Scientist: The target is an HPt domain-containing protein from Oceanospirillaceae, possibly just one domain of it: MSKLHNPSVVDNLKQLIGEEKFSIILSSSRASLEGILSELKTAYTSADHETMRRAAHSIKSSVGNYGADPVSQKAEELEHKYKAQDIANAATEIEELSQLVQALLVELEEYL

The starting design is a 64-residue minibinder: MSEEVEKFFEFIKPQISSYDDVESLKDVQKQIDIILRLSGLEEDKELVKRVKEYVKKRKEKIEQ

Predicted structure:
């Protein structure tokens, strides 16, 4: 069964900061990731390619605390596409990324 | 070096190494600063120095 997060990375983080502070970081991560995805969707509707690139970049960086390579690799792929102004499939791509982020957050809630 | 410091450093190394651009390293540094503060390790000056040097080394490799 494949995981979107890296269990070793999440276990190490939880050990470093404790369960209470891990809960706080996870809550903060959810709020941040949802805000970035909303910004990405809005930027797409206005064809604001630089904001789309920056939002994808921010998602890539934001999931690093969890070793979420599948999510970060997808975000990096989209960052490069949007830097090149390749947005022909962006509606589908943004939805896919949104689903990966949500699935990641569900996985991480099991550590609470 | 304490076990806690070693675990912290092993946590941040892969995150620093996974990026190939300076913009990403700036974001990672901000995340590391938050984790340092939350873990209570922010006052360990040797650890903070090692983190800064590791990030600097990665930045130099990117710019090579």
């Amino acid at each position: 069964m494949s995981k979107l997060h890296n269990p070793s990375v999440v276990d190490n983080l939880k050990q470093l900061i404790g369960e209470e502070k891990f809960s706080i970081i996870l809550s903060s991560s959810r709020a941040s990731l949802e805000g970035i995805l909303s910004e990405l969707k809005t930027a797409y509707t206005s064809a604001d390619h630089e904001t789309m690139r920056r939002a994808a970049h921010s998602i890539k960086s934001s999931v690093g605390n969890y070793g979420a390579d599948p999510v970060s690799q997808k975000a990096e792929e989209l960052e490069h596409k949007y830097k090149a102004q390749d947005i022909a499939n962006a509606a589908t791509e943004i939805e896919e990324l949104s689903q990966l982020v949500q699935a990641l957050l569900v996985e991480l809630e099991e550590y609470l | 070096m304490s076990e806690e410091v070693e675990k912290f450093f092993e946590f941040i190394k892969p995150q620093i190494s996974s990026y190939d651009d300076v913009e990403s390293l700036k974001d990672v540094q901000k995340q590391i600063d938050i984790i340092l503060r939350l873990s209570g390790l922010e006052e360990d000056k040797e650890l903070v120095k090692r983190v800064k040097e590791y990030v600097k080394k990665r930045k130099e490799k990117i710019e090579q």

What does the site look like?

Colleague: It is a helical surface. The target's V9, L13, L16, I17 and I25 form a hydrophobic patch, met by the binder's F8, F11, I35 and L38. Nearby, the target's polar R53, H57, K60 and S61 face the binder's D21, E23, S24 and D27. All structures and binding effects here are computed, and none has been tested experimentally.

Scientist: Taking the start as the parent, does F11Y/Q31Y/I34L/E42A retain less affinity?

Colleague: No, it is predicted to hold more, and becomes the parent. In helix 1, Y11 keeps the ring's packing on the target's V9, L13 and L16, reaches N12, and hydrogen-bonds to the N65 backbone. In helix 2, Y31 trades a hydrogen bond to the target's S61 backbone for packing on N65. Residue 34 still only grazes the target's I25, and loop residue 42 makes no lasting contact. The binder's Q15, Y19 and S24 lose some contacts. The tyrosines plausibly explain the gain, but neither is isolated.

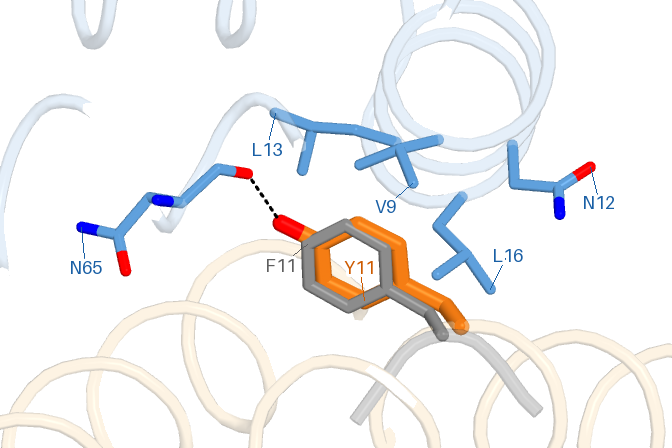
F11Y beside the target's V9, N12, L13, L16 and N65, with the old side chain gray, the new one orange and target residues blue. The close-ups each come from a single predicted structure, whose polar contacts are dashed; the discussion ignores those that don't recur across predictions.

Scientist: How would binding shift if the binder took on V51A?

Colleague: It would probably strengthen, so A51 is carried forward. Neither side chain at this helix 3 position has a steady contact with the target, and the binder's I35 stops packing on the target's L13. The contacts don't explain the gain.

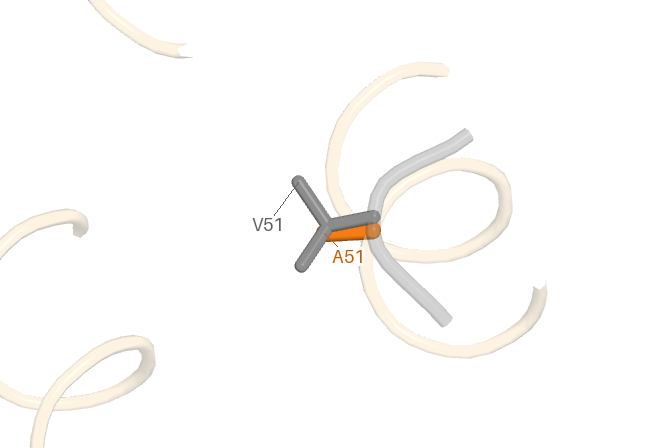
V51A, with no target residue close enough to draw.

Scientist: Does E10D/Y31F do anything to binding at all?

Colleague: Not really, it is predicted to be neutral, and the parent stays. Residue 10 just brushes the target's N12 either way. F31 keeps the packing on the target's N65 and adds L13 and I25, with no net benefit. The hydroxyl of Y31 seems dispensable.

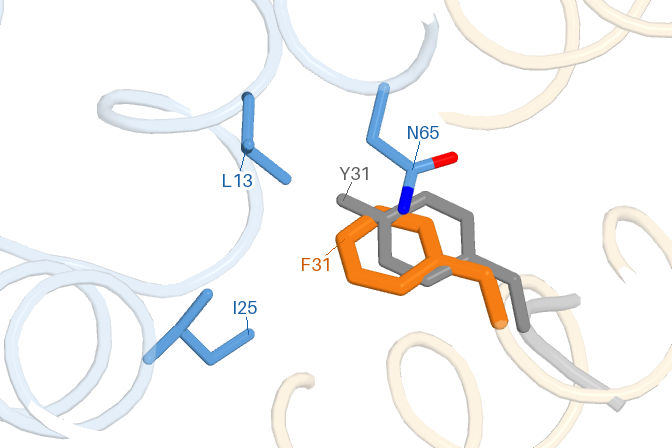
Y31F with the target's L13, I25 and N65.

Scientist: Would Y19V/L38V bind less well than the parent?

Colleague: No, about as well in the prediction, so neither change is kept at this step. In the loop, V19 gives up tyrosine's packing on the target's K60. In helix 2, V38 still covers the target's I17, K21 and I25, though the backbone hydrogen bond to K21 goes. A smaller hydrophobic residue apparently suffices there.

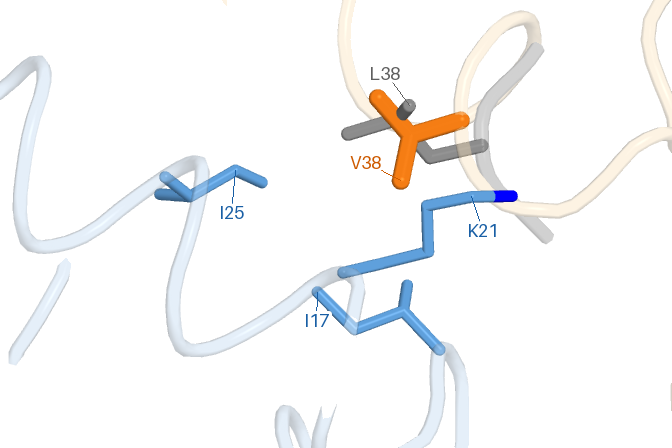
L38V with the target's I17, K21 and I25.

Scientist: Would E23K/L34N hurt the binder's grip?

Colleague: Yes, it is expected to weaken binding severely, and is dropped. In helix 2, E23 forms a salt bridge with the target's R53 and rests on H57, despite the like-charged E79 nearby. K23 loses both and puts a positive charge by R53. N34, like leucine, hardly reaches the target's I25. Charge reversal is the likelier cause, though asparagine, a poor helix former, could contribute.

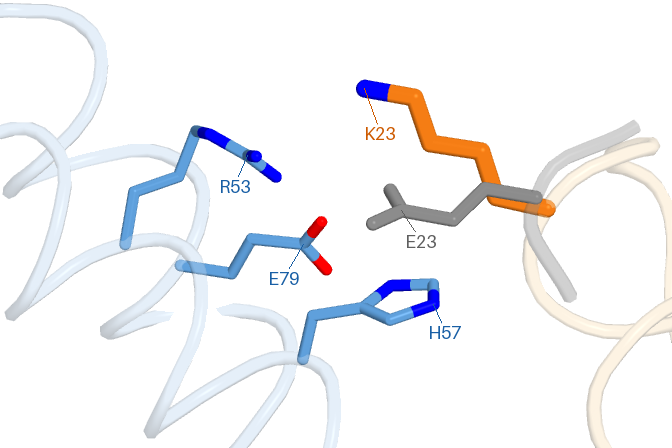
E23K with the target's R53, H57 and E79.

Scientist: What is the expected outcome of S24G/Y31I?

Colleague: Probably greatly diminished binding, so the parent stands. In the parent, S24 lightly touches the target's H57 and K60, and Y31 lies against N65. The variant has no reliable placement, so its contacts can't be read. Glycine may loosen helix 2, and isoleucine may be unable to replace a flat ring.

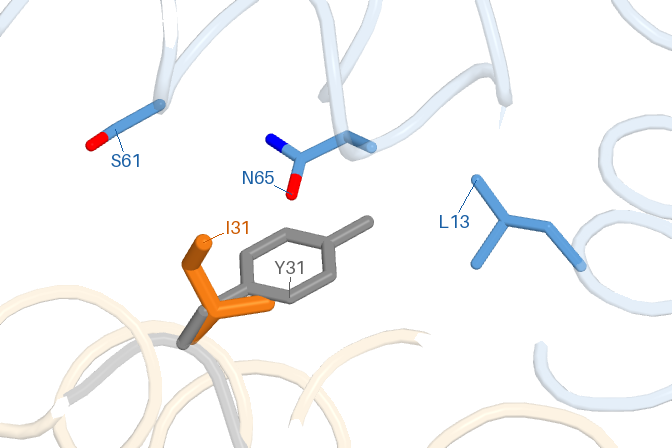
Y31I with the target's L13, S61 and N65.

Scientist: Does E10Q/E23Q retain less affinity than the parent?

Colleague: Yes, far less by prediction, and it is set aside with no dependable pose. The binder's E10 only skims the target's N12, whereas E23 pairs with R53. Glutamine has a similar shape but no charge. Together with E23K, this suggests the acid at 23 matters, although both variants carry another change.

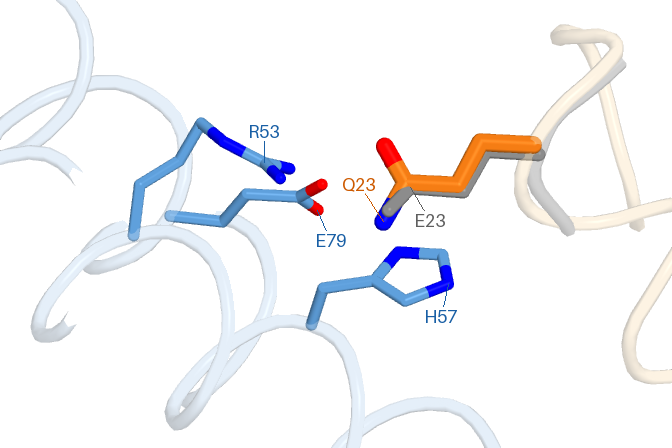
E23Q near the target's R53, H57 and E79, with the variant laid onto the parent's pose.

Scientist: How would binding shift with F8M/L38V?

Colleague: It would probably strengthen, and this becomes the parent. In helix 1, M8 packs on the target's L16, as phenylalanine does. V38 keeps the target's K21 and I25, exchanges I17 for I24, and loses the backbone bond to K21. The binder's Y11 moves its hydrogen bond from the target's N65 backbone to that of V9, Y19 gains bonds to S61 and N65, and D27 loses its bond to H57. Flexible methionine may let the helices settle differently. L38V also appears in a neutral pair, which points toward F8M without isolating it.

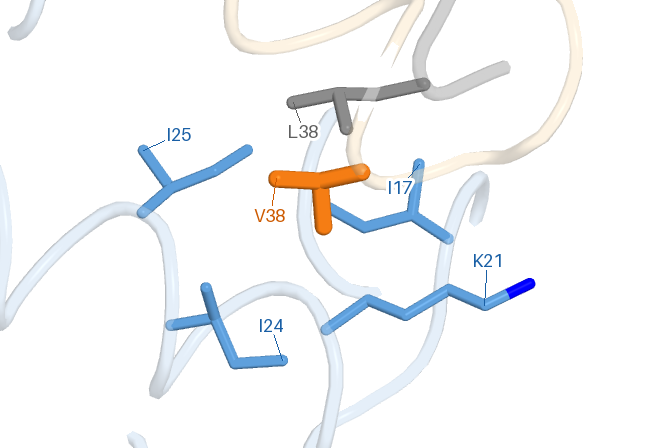
L38V with the target's I17, K21, I24 and I25.

Scientist: Does Y11Q do anything to binding?

Colleague: Yes, it is predicted to weaken it drastically, so Y11 stays. The tyrosine spans the target's V9, N12, L13 and L16 and bonds to the V9 backbone. With glutamine, no convincing complex emerges. Glutamine can hydrogen-bond too, so the missing ingredient is probably the broad ring covering the hydrophobic patch.

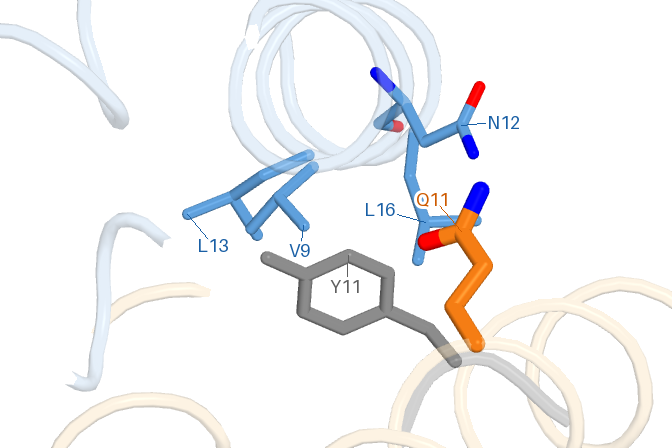
Y11Q near the target's V9, N12, L13 and L16, with the variant laid onto the parent's pose.

Scientist: Would Y19F/D27R bind less well?

Colleague: Yes, much less well in the model, and it is discarded with its placement uncertain. Phenylalanine lacks the hydroxyl that Y19 can offer the target's S61 and N65. In helix 2, D27 packs and hydrogen-bonds against the target's S61, and arginine brings bulk and positive charge toward a face bearing K60. Since the earlier Y19V pair is tolerated, I suspect D27R more.

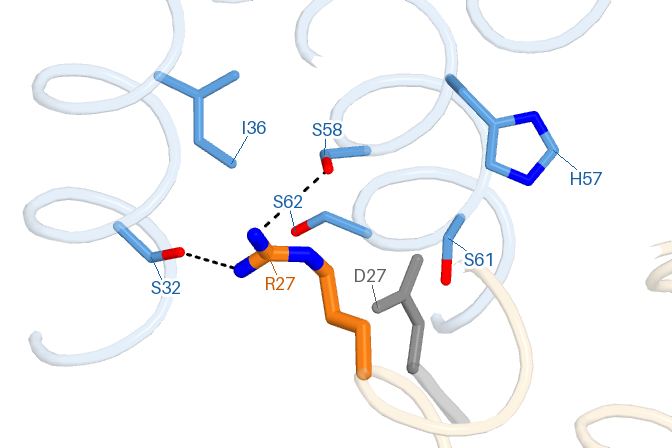
D27R with the target's S32, I36, H57, S58, S61 and S62.

Scientist: Would D21H/L34I hurt the grip?

Colleague: Yes, predicted binding falls sharply, and the parent is unchanged. In this parent, loop residue D21 is at the fringe of the target's H57 and K60, while L34 packs on I25 and S28. The variant finds no trustworthy pose. Losing an acid near K60 could matter, as could branching close to the backbone at 34, though the starting design does dock with I34.

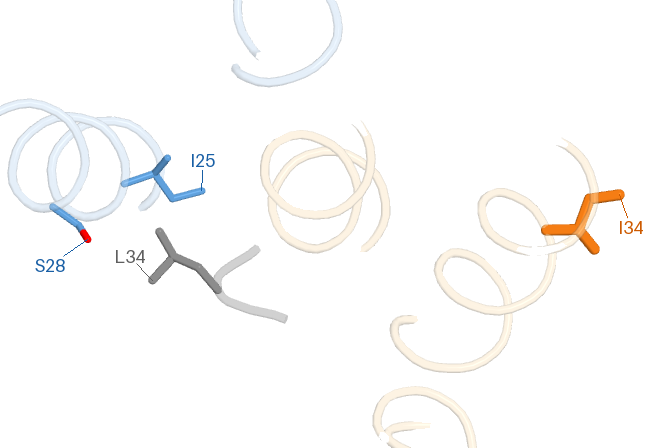
L34I near the target's I25 and S28, with the variant laid onto the parent's pose.

Scientist: What is the expected outcome of M8G?

Colleague: Probably much weaker binding, so M8 remains. Methionine rests on the target's L16, and with glycine the model cannot place the binder with confidence. Removing the side chain likely uncovers L16 and may destabilize helix 1. Both phenylalanine and methionine supply nonpolar bulk here.

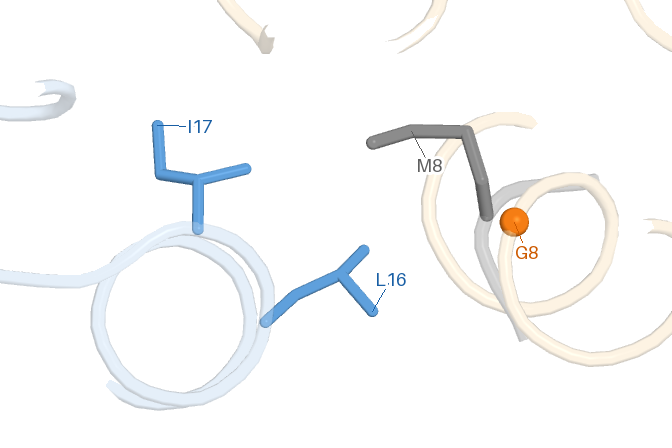
M8G near the target's L16 and I17, with the variant laid onto the parent's pose.

Scientist: Does Y19V/S39A retain less affinity?

Colleague: No, it is predicted to hold more, and becomes the parent. V19 gives up the hydrogen bonds to the target's S61 and N65 and has no persistent contact. A39, like serine, only brushes the target's I17 and K21. The binder's D27 regains its bond to the target's H57, while S24 loses one to it. Alanine may steady helix 2 and suit the nonpolar I17, but the credit can't be divided. The bonds from Y19 appear expendable.

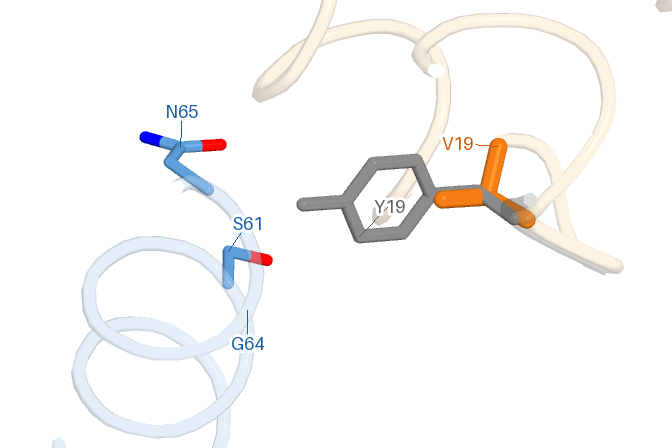
Y19V with the target's S61, G64 and N65.

Scientist: How would binding shift with Q15L?

Colleague: It would probably not shift, so Q15 is retained. This helix 1 glutamine lies at the edge of the target's V9 and N65, and leucine merely grazes N65. Extra hydrophobicity seems to add little where it has so little to pack against.

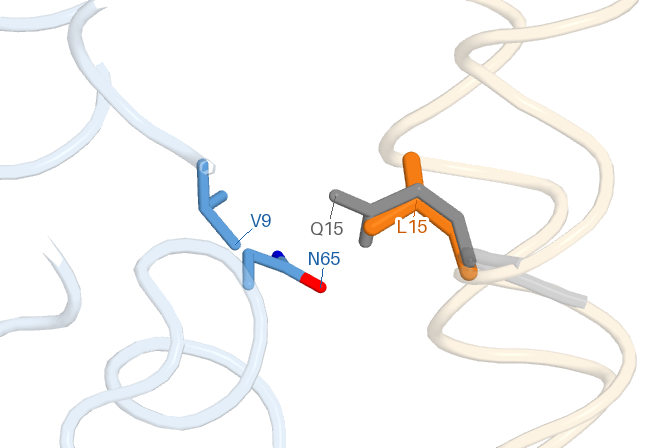
Q15L with the target's V9 and N65.

Scientist: Does A39M do anything to binding?

Colleague: Yes, it is predicted to weaken it, and A39 stays. Methionine turns a light touch on the target's I17 and K21 into real packing. However, the binder's Y11 loses its bond to the target's V9 and its packing on N12, and Y31 leaves I25. The longer side chain may act as a wedge, gaining local contact at the expense of both rings.

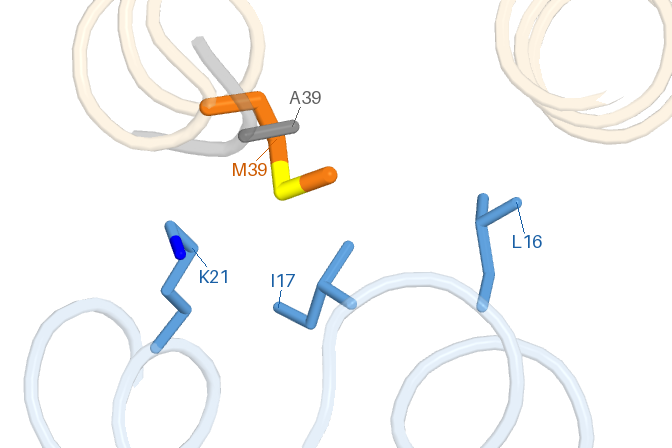
A39M with the target's L16, I17 and K21.

Scientist: Would Q15E/S24G bind less well?

Colleague: Yes, far less well by prediction, and it is not kept. E15 swaps slight contact with the target's V9 and N65 for a salt bridge with K21, but the binder now sits in a different pose, so that bridge is no addition to the old interface. G24 loses serine's light contact with the target's H57, K60 and S61. Both variants containing S24G fare badly, perhaps through a looser helix 2, though it never appears alone.

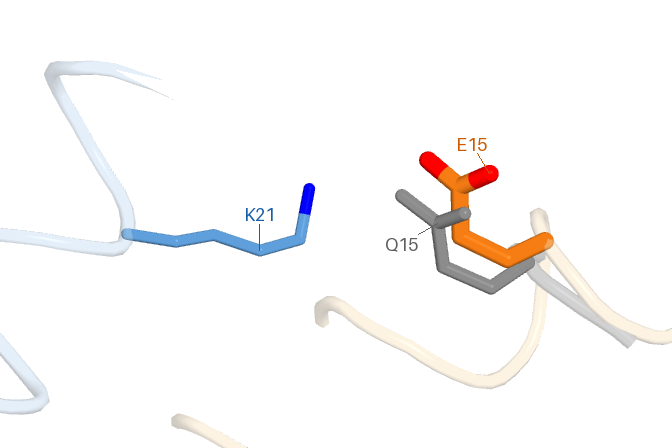
Q15E with the target's K21, with the old binder laid onto the new pose.

Scientist: Which design is best overall?

Colleague: The parent made by Y19V/S39A, which is predicted to bind far better than the start, with a confidently modelled interface. It carries F8M/F11Y/Y19V/Q31Y/I34L/L38V/S39A/E42A/V51A: MSEEVEKMFEYIKPQISSVDDVESLKDVQKYIDLILRVAGLAEDKELVKRAKEYVKKRKEKIEQ

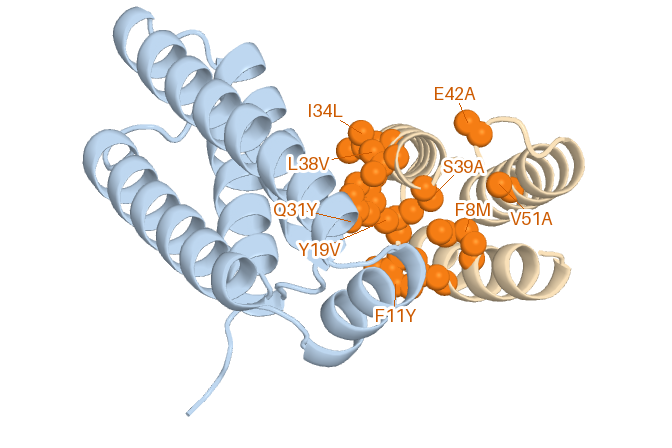
The final complex, with the target pale blue, the binder pale orange and side chains that differ from the start as orange spheres.

Scientist: So what does this target want from a binder?

Colleague: The predictions favor nonpolar cover for its hydrophobic patch. That means an aromatic ring at binder position 11 over the target's V9, L13 and L16, and a sizeable hydrophobic side chain at 8 against L16. They also favor tyrosine or phenylalanine at 31 by the target's I25 and N65, with the binder's L34, I35 and V38 covering the target's L13, I24 and I25. On the polar side, they favor acids at 23, paired with the target's R53, and at 27, bonded to H57 and S61. Position 39 does best small, and 19 needs no steady contact.

They argue against glycine at 8, glutamine at 11 and methionine at 39. Less certainly, because those changes come in pairs, they disfavor glycine at 24, losing the ring at 31, and replacing the acids at 23 or 27.